# A nanobody against a cyanobacterial DUF4351 protein

A tyrosine on a helix made a useful landmark in this site, with small hydrophobic residues beside it and glutamates and lysines farther along the surface. It belonged to our target, a DUF4351 domain-containing protein from Cyanobacteriota.

The target sequence, possibly a single domain: MTPAVVKPSSWLTTGIRVEKVNNLNLFKFTDELGLRMQELLDKKKADSLTPEEAAQLEAIGELDVIFSYINAIIASQA

The starting nanobody: QVQLVESGGGLVQAGGSLRLSCAASGSLSRIREMGWYRQAPGKQRELVAAIFEGVGIVYADSVKGRFTLSRDNAKNTVYLQMNSLKPEDTAVYYCNVKDYEDYWGQGTQVTVSS

This is the structural model for those sequences.
């Protein structure tokens, strides 16, 4: 079975929200994506990730870095 | 599990320099972000500088040209060189490291006297 390719863009419509923090509009995970990420992290700690789950976690992690970078640019100008 | 060792804070005269370091150790996967935030009394915690894996470095506008962030990947250590320090830079400086989870240091005090 070939592992599915999971891209960060897979969550653009359902995984992203904007939250106002200290008068800045910052990008955050939705509650649903946040819970999914935590579920995958728990499995990683238990050494029980499947290859498909590992690919999902990597994609979510890449999305998280993108958010952090954009948020840092926003914050740097405040 | 994960430990952050911060060093380099202290008291310095305006115009002086300090170098902060933060070494990350423990059960870390792949470090995706490392940097420094600061918080002065009565103020909100703010970004100072951060390195994003495969992307680059972001500096707060208030520190550009005076502070330099660098990283030693072999030691999982980030350094903040702070030059031309001003009293406005007085704050507790917090190391931040992220693999998939956020880790924060205990904070180190930087005090810049006029």
């Amino acid at each position: 079975m070939t592992p599915a390719v999971v891209k960060p863009s897979s969550w653009l419509t359902t995984g992203i929200r904007v939250e106002k923090v200290n008068n800045l509009n910052l990008f955050k995970f939705t509650d649903e994506l946040g819970l999914r990420m935590q579920e995958l992290l728990d499995k990683k700690k238990a050494d029980s990730l499947t290859p498909e789950e590992a690919a999902q976690l990597e994609a979510i992690g890449e999305l998280d870095v993108i958010f952090s970078y954009i948020n840092a640019i926003i914050a740097s100008q405040a | 599990q994960v430990q952050l060792v911060e060093s380099g804070g202290g008291l310095v005269q305006a115009g002086g320099s300090l170098r902060l370091s933060c070494a990350a150790s423990g059960s870390l996967s792949r470090i995706r972000e490392m940097g420094w935030y600061r918080q002065a009394p009565g103020k909100q915690r703010e970004l100072v500088a951060a390195i994003f894996e495969g992307v680059g470095i972001v500096y707060a506008d208030s520190v550009k040209g005076r502070f330099t962030l660098s990283r030693d990947n072999a030691k999982n250590t980030v350094y903040l060189q702070m030059n031309s320090l001003k009293p406005e830079d007085t704050a507790v400086y917090y190391c931040n490291v992220k693999d998939y989870e956020d880790y924060w240091g205990q904070g180190t005090q930087v005090t810049v006297s006029s």

Every structure here came from a model, and every binding effect was predicted from those structures rather than measured. Residues were numbered sequentially along each chain, without an antibody scheme. A script chose the substitutions, and each mutant was compared with its parent, the best design up to that point.

## Ser29Phe

The predicted direction of binding for Ser29Phe was upward. In the binder's CDR1, serine had only grazed target Lys44, whereas phenylalanine lay against Leu41, Lys44 and Lys45. Lysine has a long hydrocarbon stem beneath its charge, so these residues plausibly offered the ring a greasy ledge. Among other shifts, binder Arg30 and Arg32 gained salt bridges to target Glu62. This mutant became the parent.

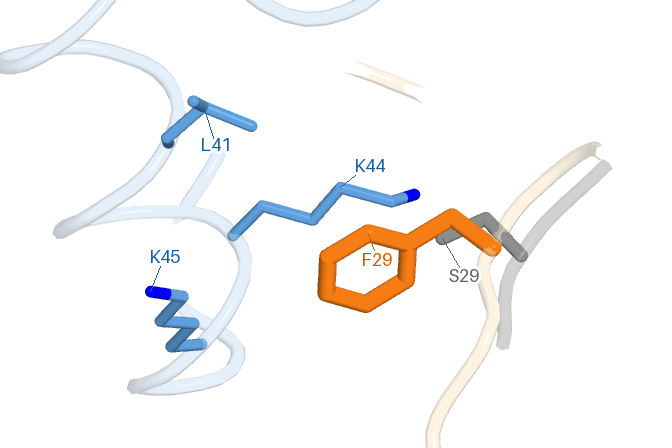
Ser29Phe, with the old side chain gray, the new one orange, and target Leu41, Lys44 and Lys45 blue. Only one of the repeated predictions is pictured each time, with dashes for its possible hydrogen bonds; only those that persist from model to model count as bonds in the text.

## Phe52Tyr

Under Phe52Tyr, modelled binding was preserved. Either ring at this CDR2 position rested on target Val65, Ser68, Tyr69 and Ala72, and the added hydroxyl brought no evident benefit. Binder Glu33 picked up target Val65, while the bridges to Glu62 disappeared. The parent stayed.

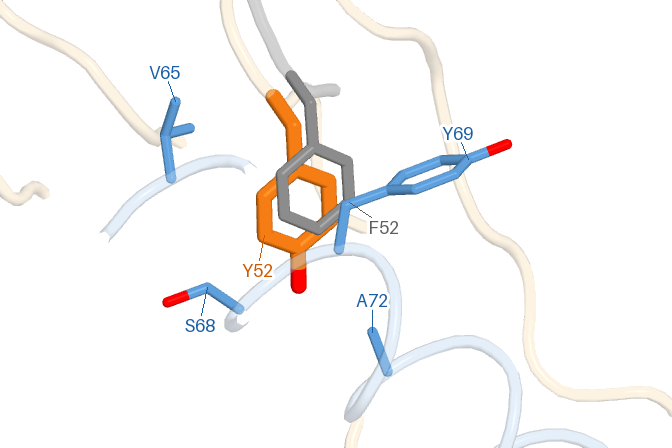
Phe52Tyr beside target Val65, Ser68, Tyr69 and Ala72.

## Phe29Ser and Val55Phe

The mutant combining Phe29Ser and Val55Phe showed neither gain nor loss in predicted binding. Position 29 gave up its ledge, while CDR2 position 55 extended its reach from target Tyr69 to include Ile66. Since serine had been the poorer residue at 29, the new ring probably made up the difference. The pair was not kept.

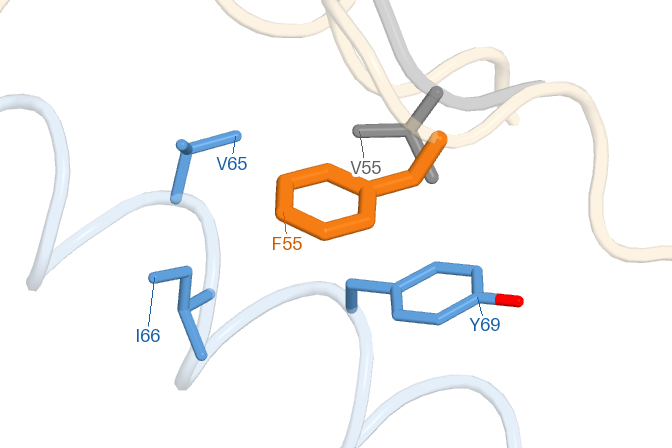
Val55Phe beside target Val65, Ile66 and Tyr69.

## Phe52Leu

With Phe52Leu included, the binder was expected to fall far short of the parent. Phenylalanine had covered the target helix from Val65 to Ala72, but the mutant could not be placed reliably, so there were no new contacts to read. Perhaps a smaller, branched side chain could not replace a flat ring.

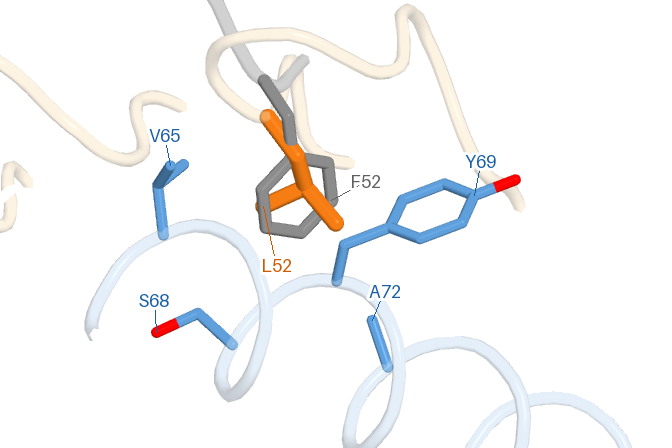
Phe52Leu, overlaid on the parent's pose, with target Val65, Ser68, Tyr69 and Ala72.

## Phe29Tyr

Phe29Tyr amounted to a predicted setback. Tyrosine held on to target Lys44 but let go of Leu41 and Lys45, and binder Phe52 slipped off target Val65. A hydroxyl is costly to bury without a partner, which may have kept the ring from settling as before.

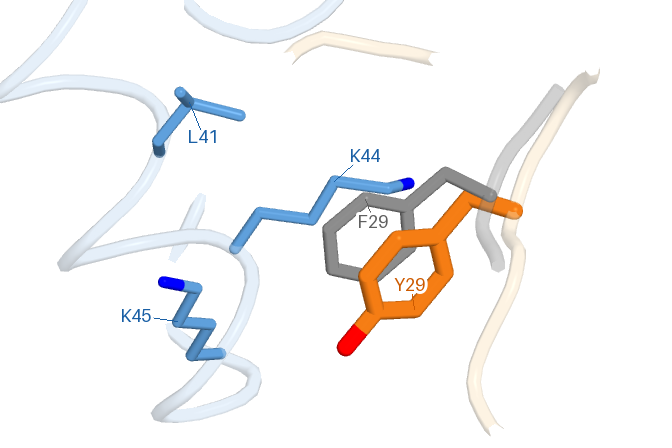
Phe29Tyr near target Leu41, Lys44 and Lys45.

## Phe29Leu

Phe29Leu was computed to be a likely looser binder than the parent. Leucine also retained only target Lys44, and new packing between binder Asp61 and target Ser76 did not compensate. Being hydrophobic was apparently insufficient without the right reach and shape, and Phe29 remained.

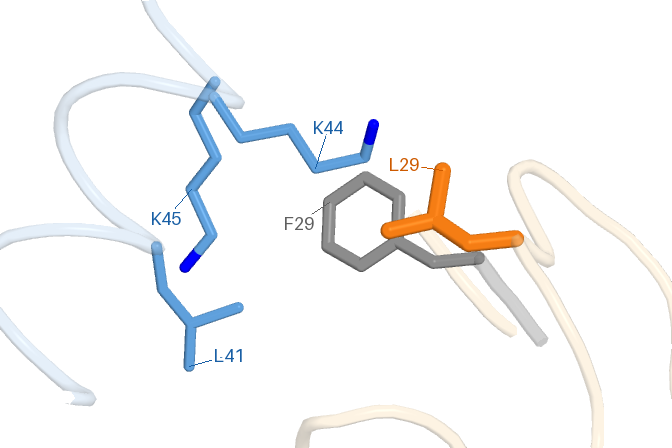
Phe29Leu near target Leu41, Lys44 and Lys45.

## Val58Thr

For Val58Thr, predicted binding moved downward. This CDR2 valine had nestled against target Tyr69, Ala72 and Ile73; threonine kept only Ala72, and the bridges to target Glu62 also went. The two side chains are nearly the same size, so the likely problem was a polar group on a nonpolar patch.

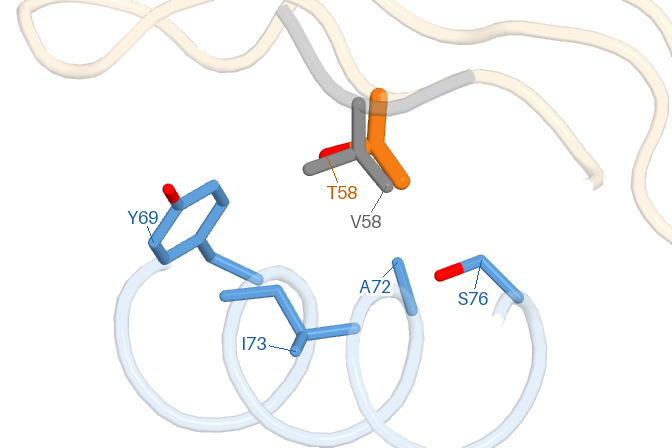
Val58Thr with target Tyr69, Ala72, Ile73 and Ser76.

## Glu33Arg and Phe52Tyr

Under Glu33Arg with Phe52Tyr, modelled binding was impaired. CDR1 position 33 merely brushed target Ser68 with either charge. Binder Tyr52 left target Val65 and hydrogen-bonded to the Ser68 backbone, while binder Lys98 lost its bond to that serine. Phe52Tyr alone had been neutral, which cast suspicion on the arginine, either by itself or in combination.

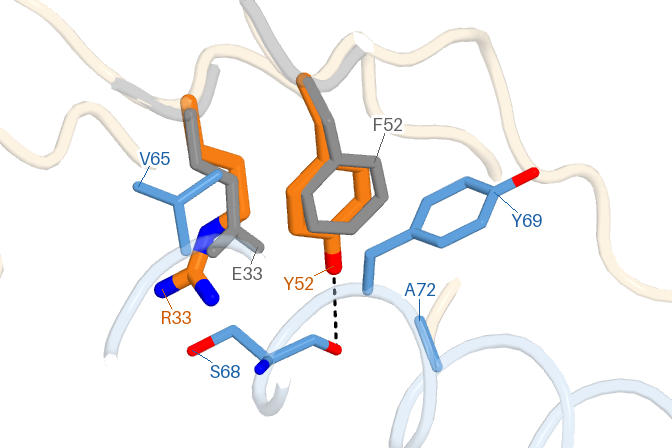
Phe52Tyr and Glu33Arg with target Val65, Ser68, Tyr69 and Ala72.

## Val55Phe and Asp102Ser

The mutant carrying Val55Phe and Asp102Ser was a keeper, predicted to bind better. Binder Phe55 again spanned target Ile66 and Tyr69, now with Phe29 still present, although the bridges to target Glu62 were lost. CDR3 position 102 had no lasting contact before or after. Wider hydrophobic coverage fitted the earlier result with Phe55, but a contribution from Ser102 could not be excluded. Both passed into the new parent.

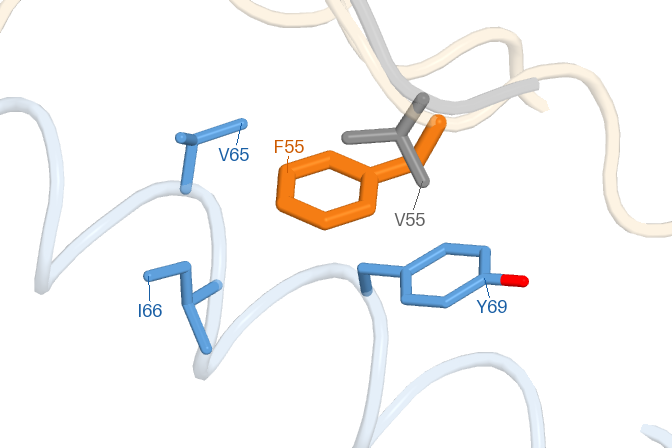
Val55Phe with target Val65, Ile66 and Tyr69.

## Val58Trp

As long as it carried Val58Trp, the binder was expected to underperform the parent. Tryptophan kept target Ala72 but traded Tyr69 and Ile73 for Ser76. In the binder's framework, Leu47 came off target Ala72, and Asp61 lost its backbone hydrogen bond to target Ser76. The bulky ring seemed to wedge this edge apart.

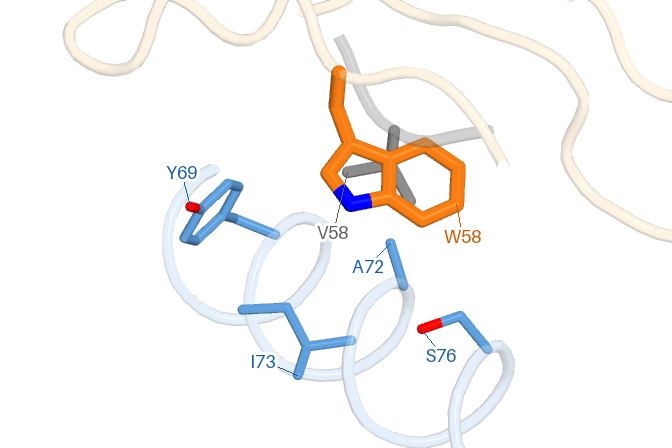
Val58Trp beside target Tyr69, Ala72, Ile73 and Ser76.

## Phe29Tyr and Phe52Trp

Together, Phe29Tyr and Phe52Trp were a large predicted setback. Tyrosine again reached only target Lys44. Tryptophan preserved the packing at 52 and hydrogen-bonded to target Ser68, which lost its bond from binder Lys98. Tyr29 had already hurt on its own, but Trp52 was never tried alone, so its share remained uncertain.

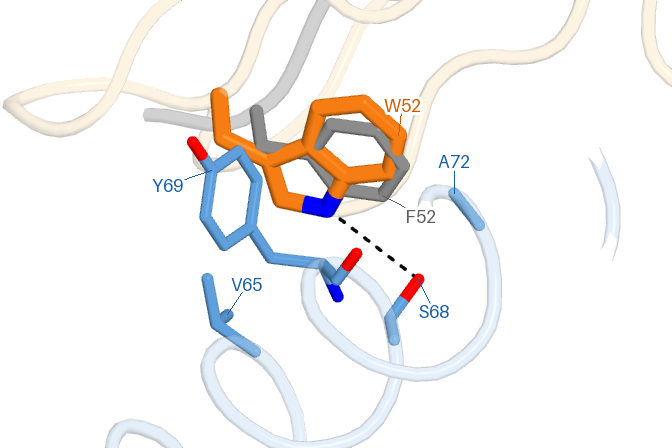
Phe52Trp beside target Val65, Ser68, Tyr69 and Ala72.

## Lys98Thr

Lys98Thr was computed to bind roughly on par with the parent. The CDR3 lysine had formed a salt bridge with target Asp64 and a hydrogen bond with Ser68, and threonine replaced neither. Such polar pairs may earn little more than they cost in displaced water. The parent kept its lysine.

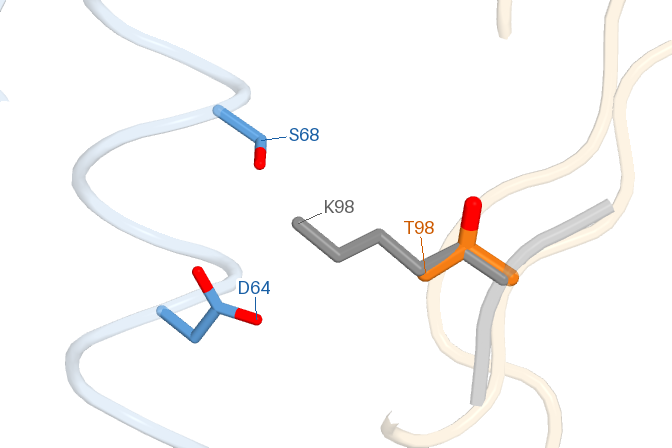
Lys98Thr with target Asp64 and Ser68.

## Tyr59Ser

Tyr59Ser moved predicted binding in neither direction. Both residues at this CDR2 position only skimmed target Ser76, so the ring presumably had little to contribute. The substitution was not carried forward.

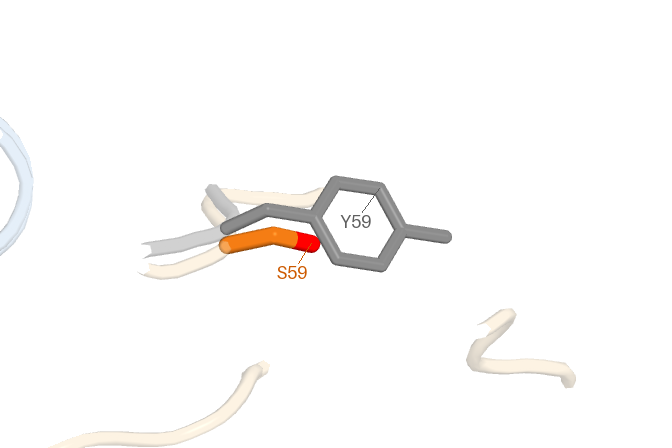
Tyr59Ser, with no target residue near enough to draw.

## Phe55Ile

Modelled binding held steady under Phe55Ile. Isoleucine maintained the packing against target Ile66 and Tyr69 and added Val65. Reaching Ile66, which valine had not done, may have mattered more than being aromatic. Phe55 stayed in the parent.

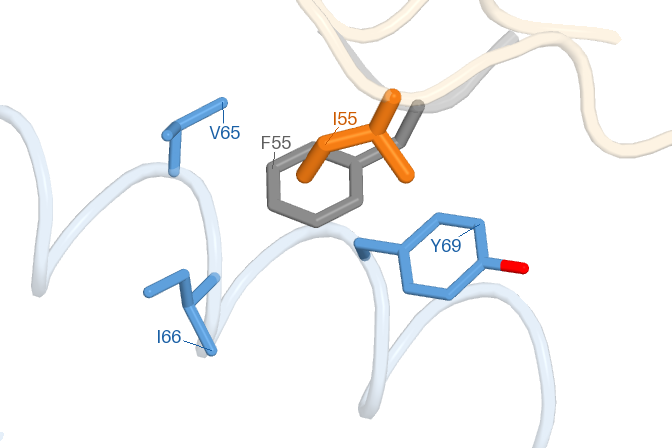
Phe55Ile near target Val65, Ile66 and Tyr69.

## Arg32Met

The Arg32Met mutant was one to keep, with better predicted binding. This CDR1 position surrendered its salt bridge to target Glu58 but still covered Gly61 and Val65. Meanwhile, binder Arg30 gained a hydrogen bond to the target's Glu58 backbone and settled against Gly61 and Glu62. Glycine leaves a shallow hollow on a helix; an uncharged methionine plausibly suited it while letting the nearby arginine draw closer. This became the parent.

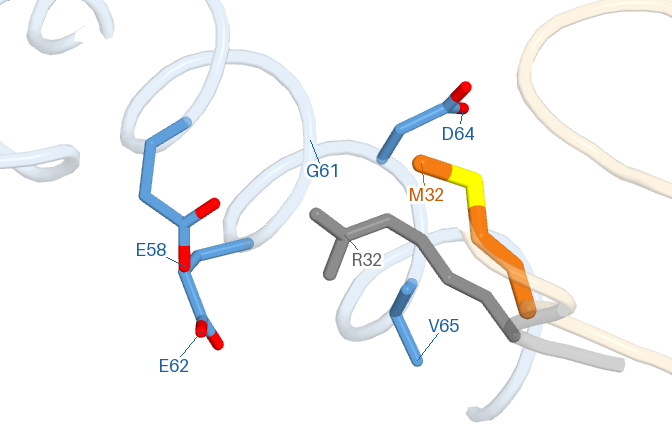
Arg32Met with target Glu58, Gly61, Glu62, Asp64 and Val65.

## Val58Leu and Tyr100Val

With Val58Leu and Tyr100Val included, the binder was expected to trail the parent badly. Binder Val58 had sat on the patch around target Ala72. In CDR3, Tyr100 had lain among target Met37, Leu41, Leu57 and Gly61, hydrogen-bonding to the Leu57 backbone. No trustworthy arrangement emerged for the mutant. Losing that tyrosine was a tempting explanation, but other changes at 58 had also hurt, so blame could not be assigned.

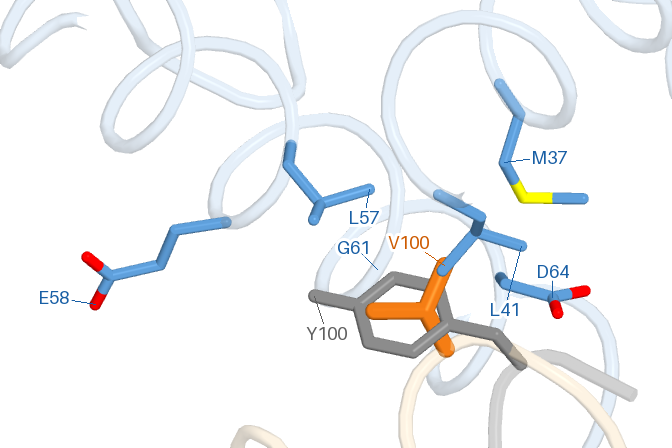
Tyr100Val with target Met37, Leu41, Leu57, Glu58, Gly61 and Asp64.

## Glu53Leu

Glu53Leu came out as a major setback for predicted binding. The CDR2 glutamate had scarcely reached target Val65, and leucine made no consistent contact. Binder Arg30 lost its backbone bond to target Glu58 and its packing on Gly61 and Glu62. That hinted at an indirect effect, but the contacts did not explain so large a drop.

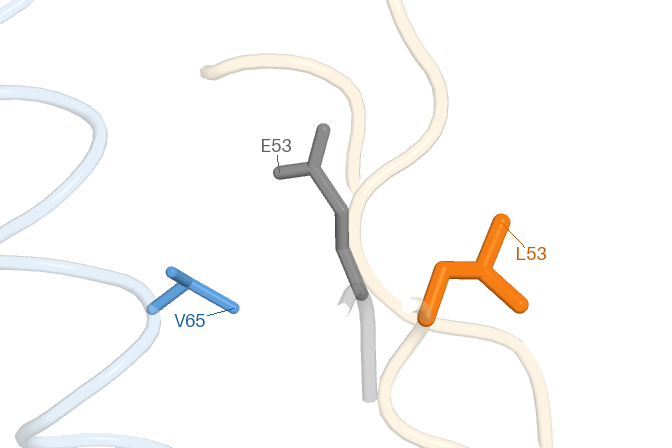
Glu53Leu near target Val65.

## The resulting design and what the target favored

The best design carried Ser29Phe, Arg32Met, Val55Phe and Asp102Ser. It was predicted to bind far better than the starting nanobody, with a confidently modelled interface.

Its sequence: QVQLVESGGGLVQAGGSLRLSCAASGSLFRIMEMGWYRQAPGKQRELVAAIFEGFGIVYADSVKGRFTLSRDNAKNTVYLQMNSLKPEDTAVYYCNVKDYESYWGQGTQVTVSS

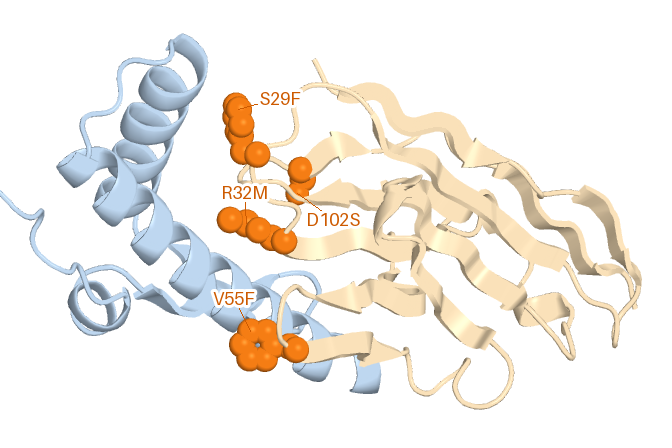
The whole final complex, with the target pale blue, the binder pale orange, and side chains that differ from the start as orange spheres.

So what did this target want? The predictions favored well-fitted hydrophobic side chains along its helices. On the binder, that meant phenylalanine at 29 for the leucine and lysine ledge, methionine at 32 over target Gly61, and phenylalanine or tyrosine at 52. Around the landmark, target Tyr69, it meant phenylalanine or isoleucine at 55 and a compact valine at 58. Binder Arg30 and Tyr100 were closely engaged too, though neither was changed alone, while the salt bridge from Lys98 appeared dispensable.

The predictions argued against serine, tyrosine or leucine at binder position 29, leucine at 52, and threonine or tryptophan at 58. They also disfavored leucine in place of Glu53, even though that glutamate hardly met the target.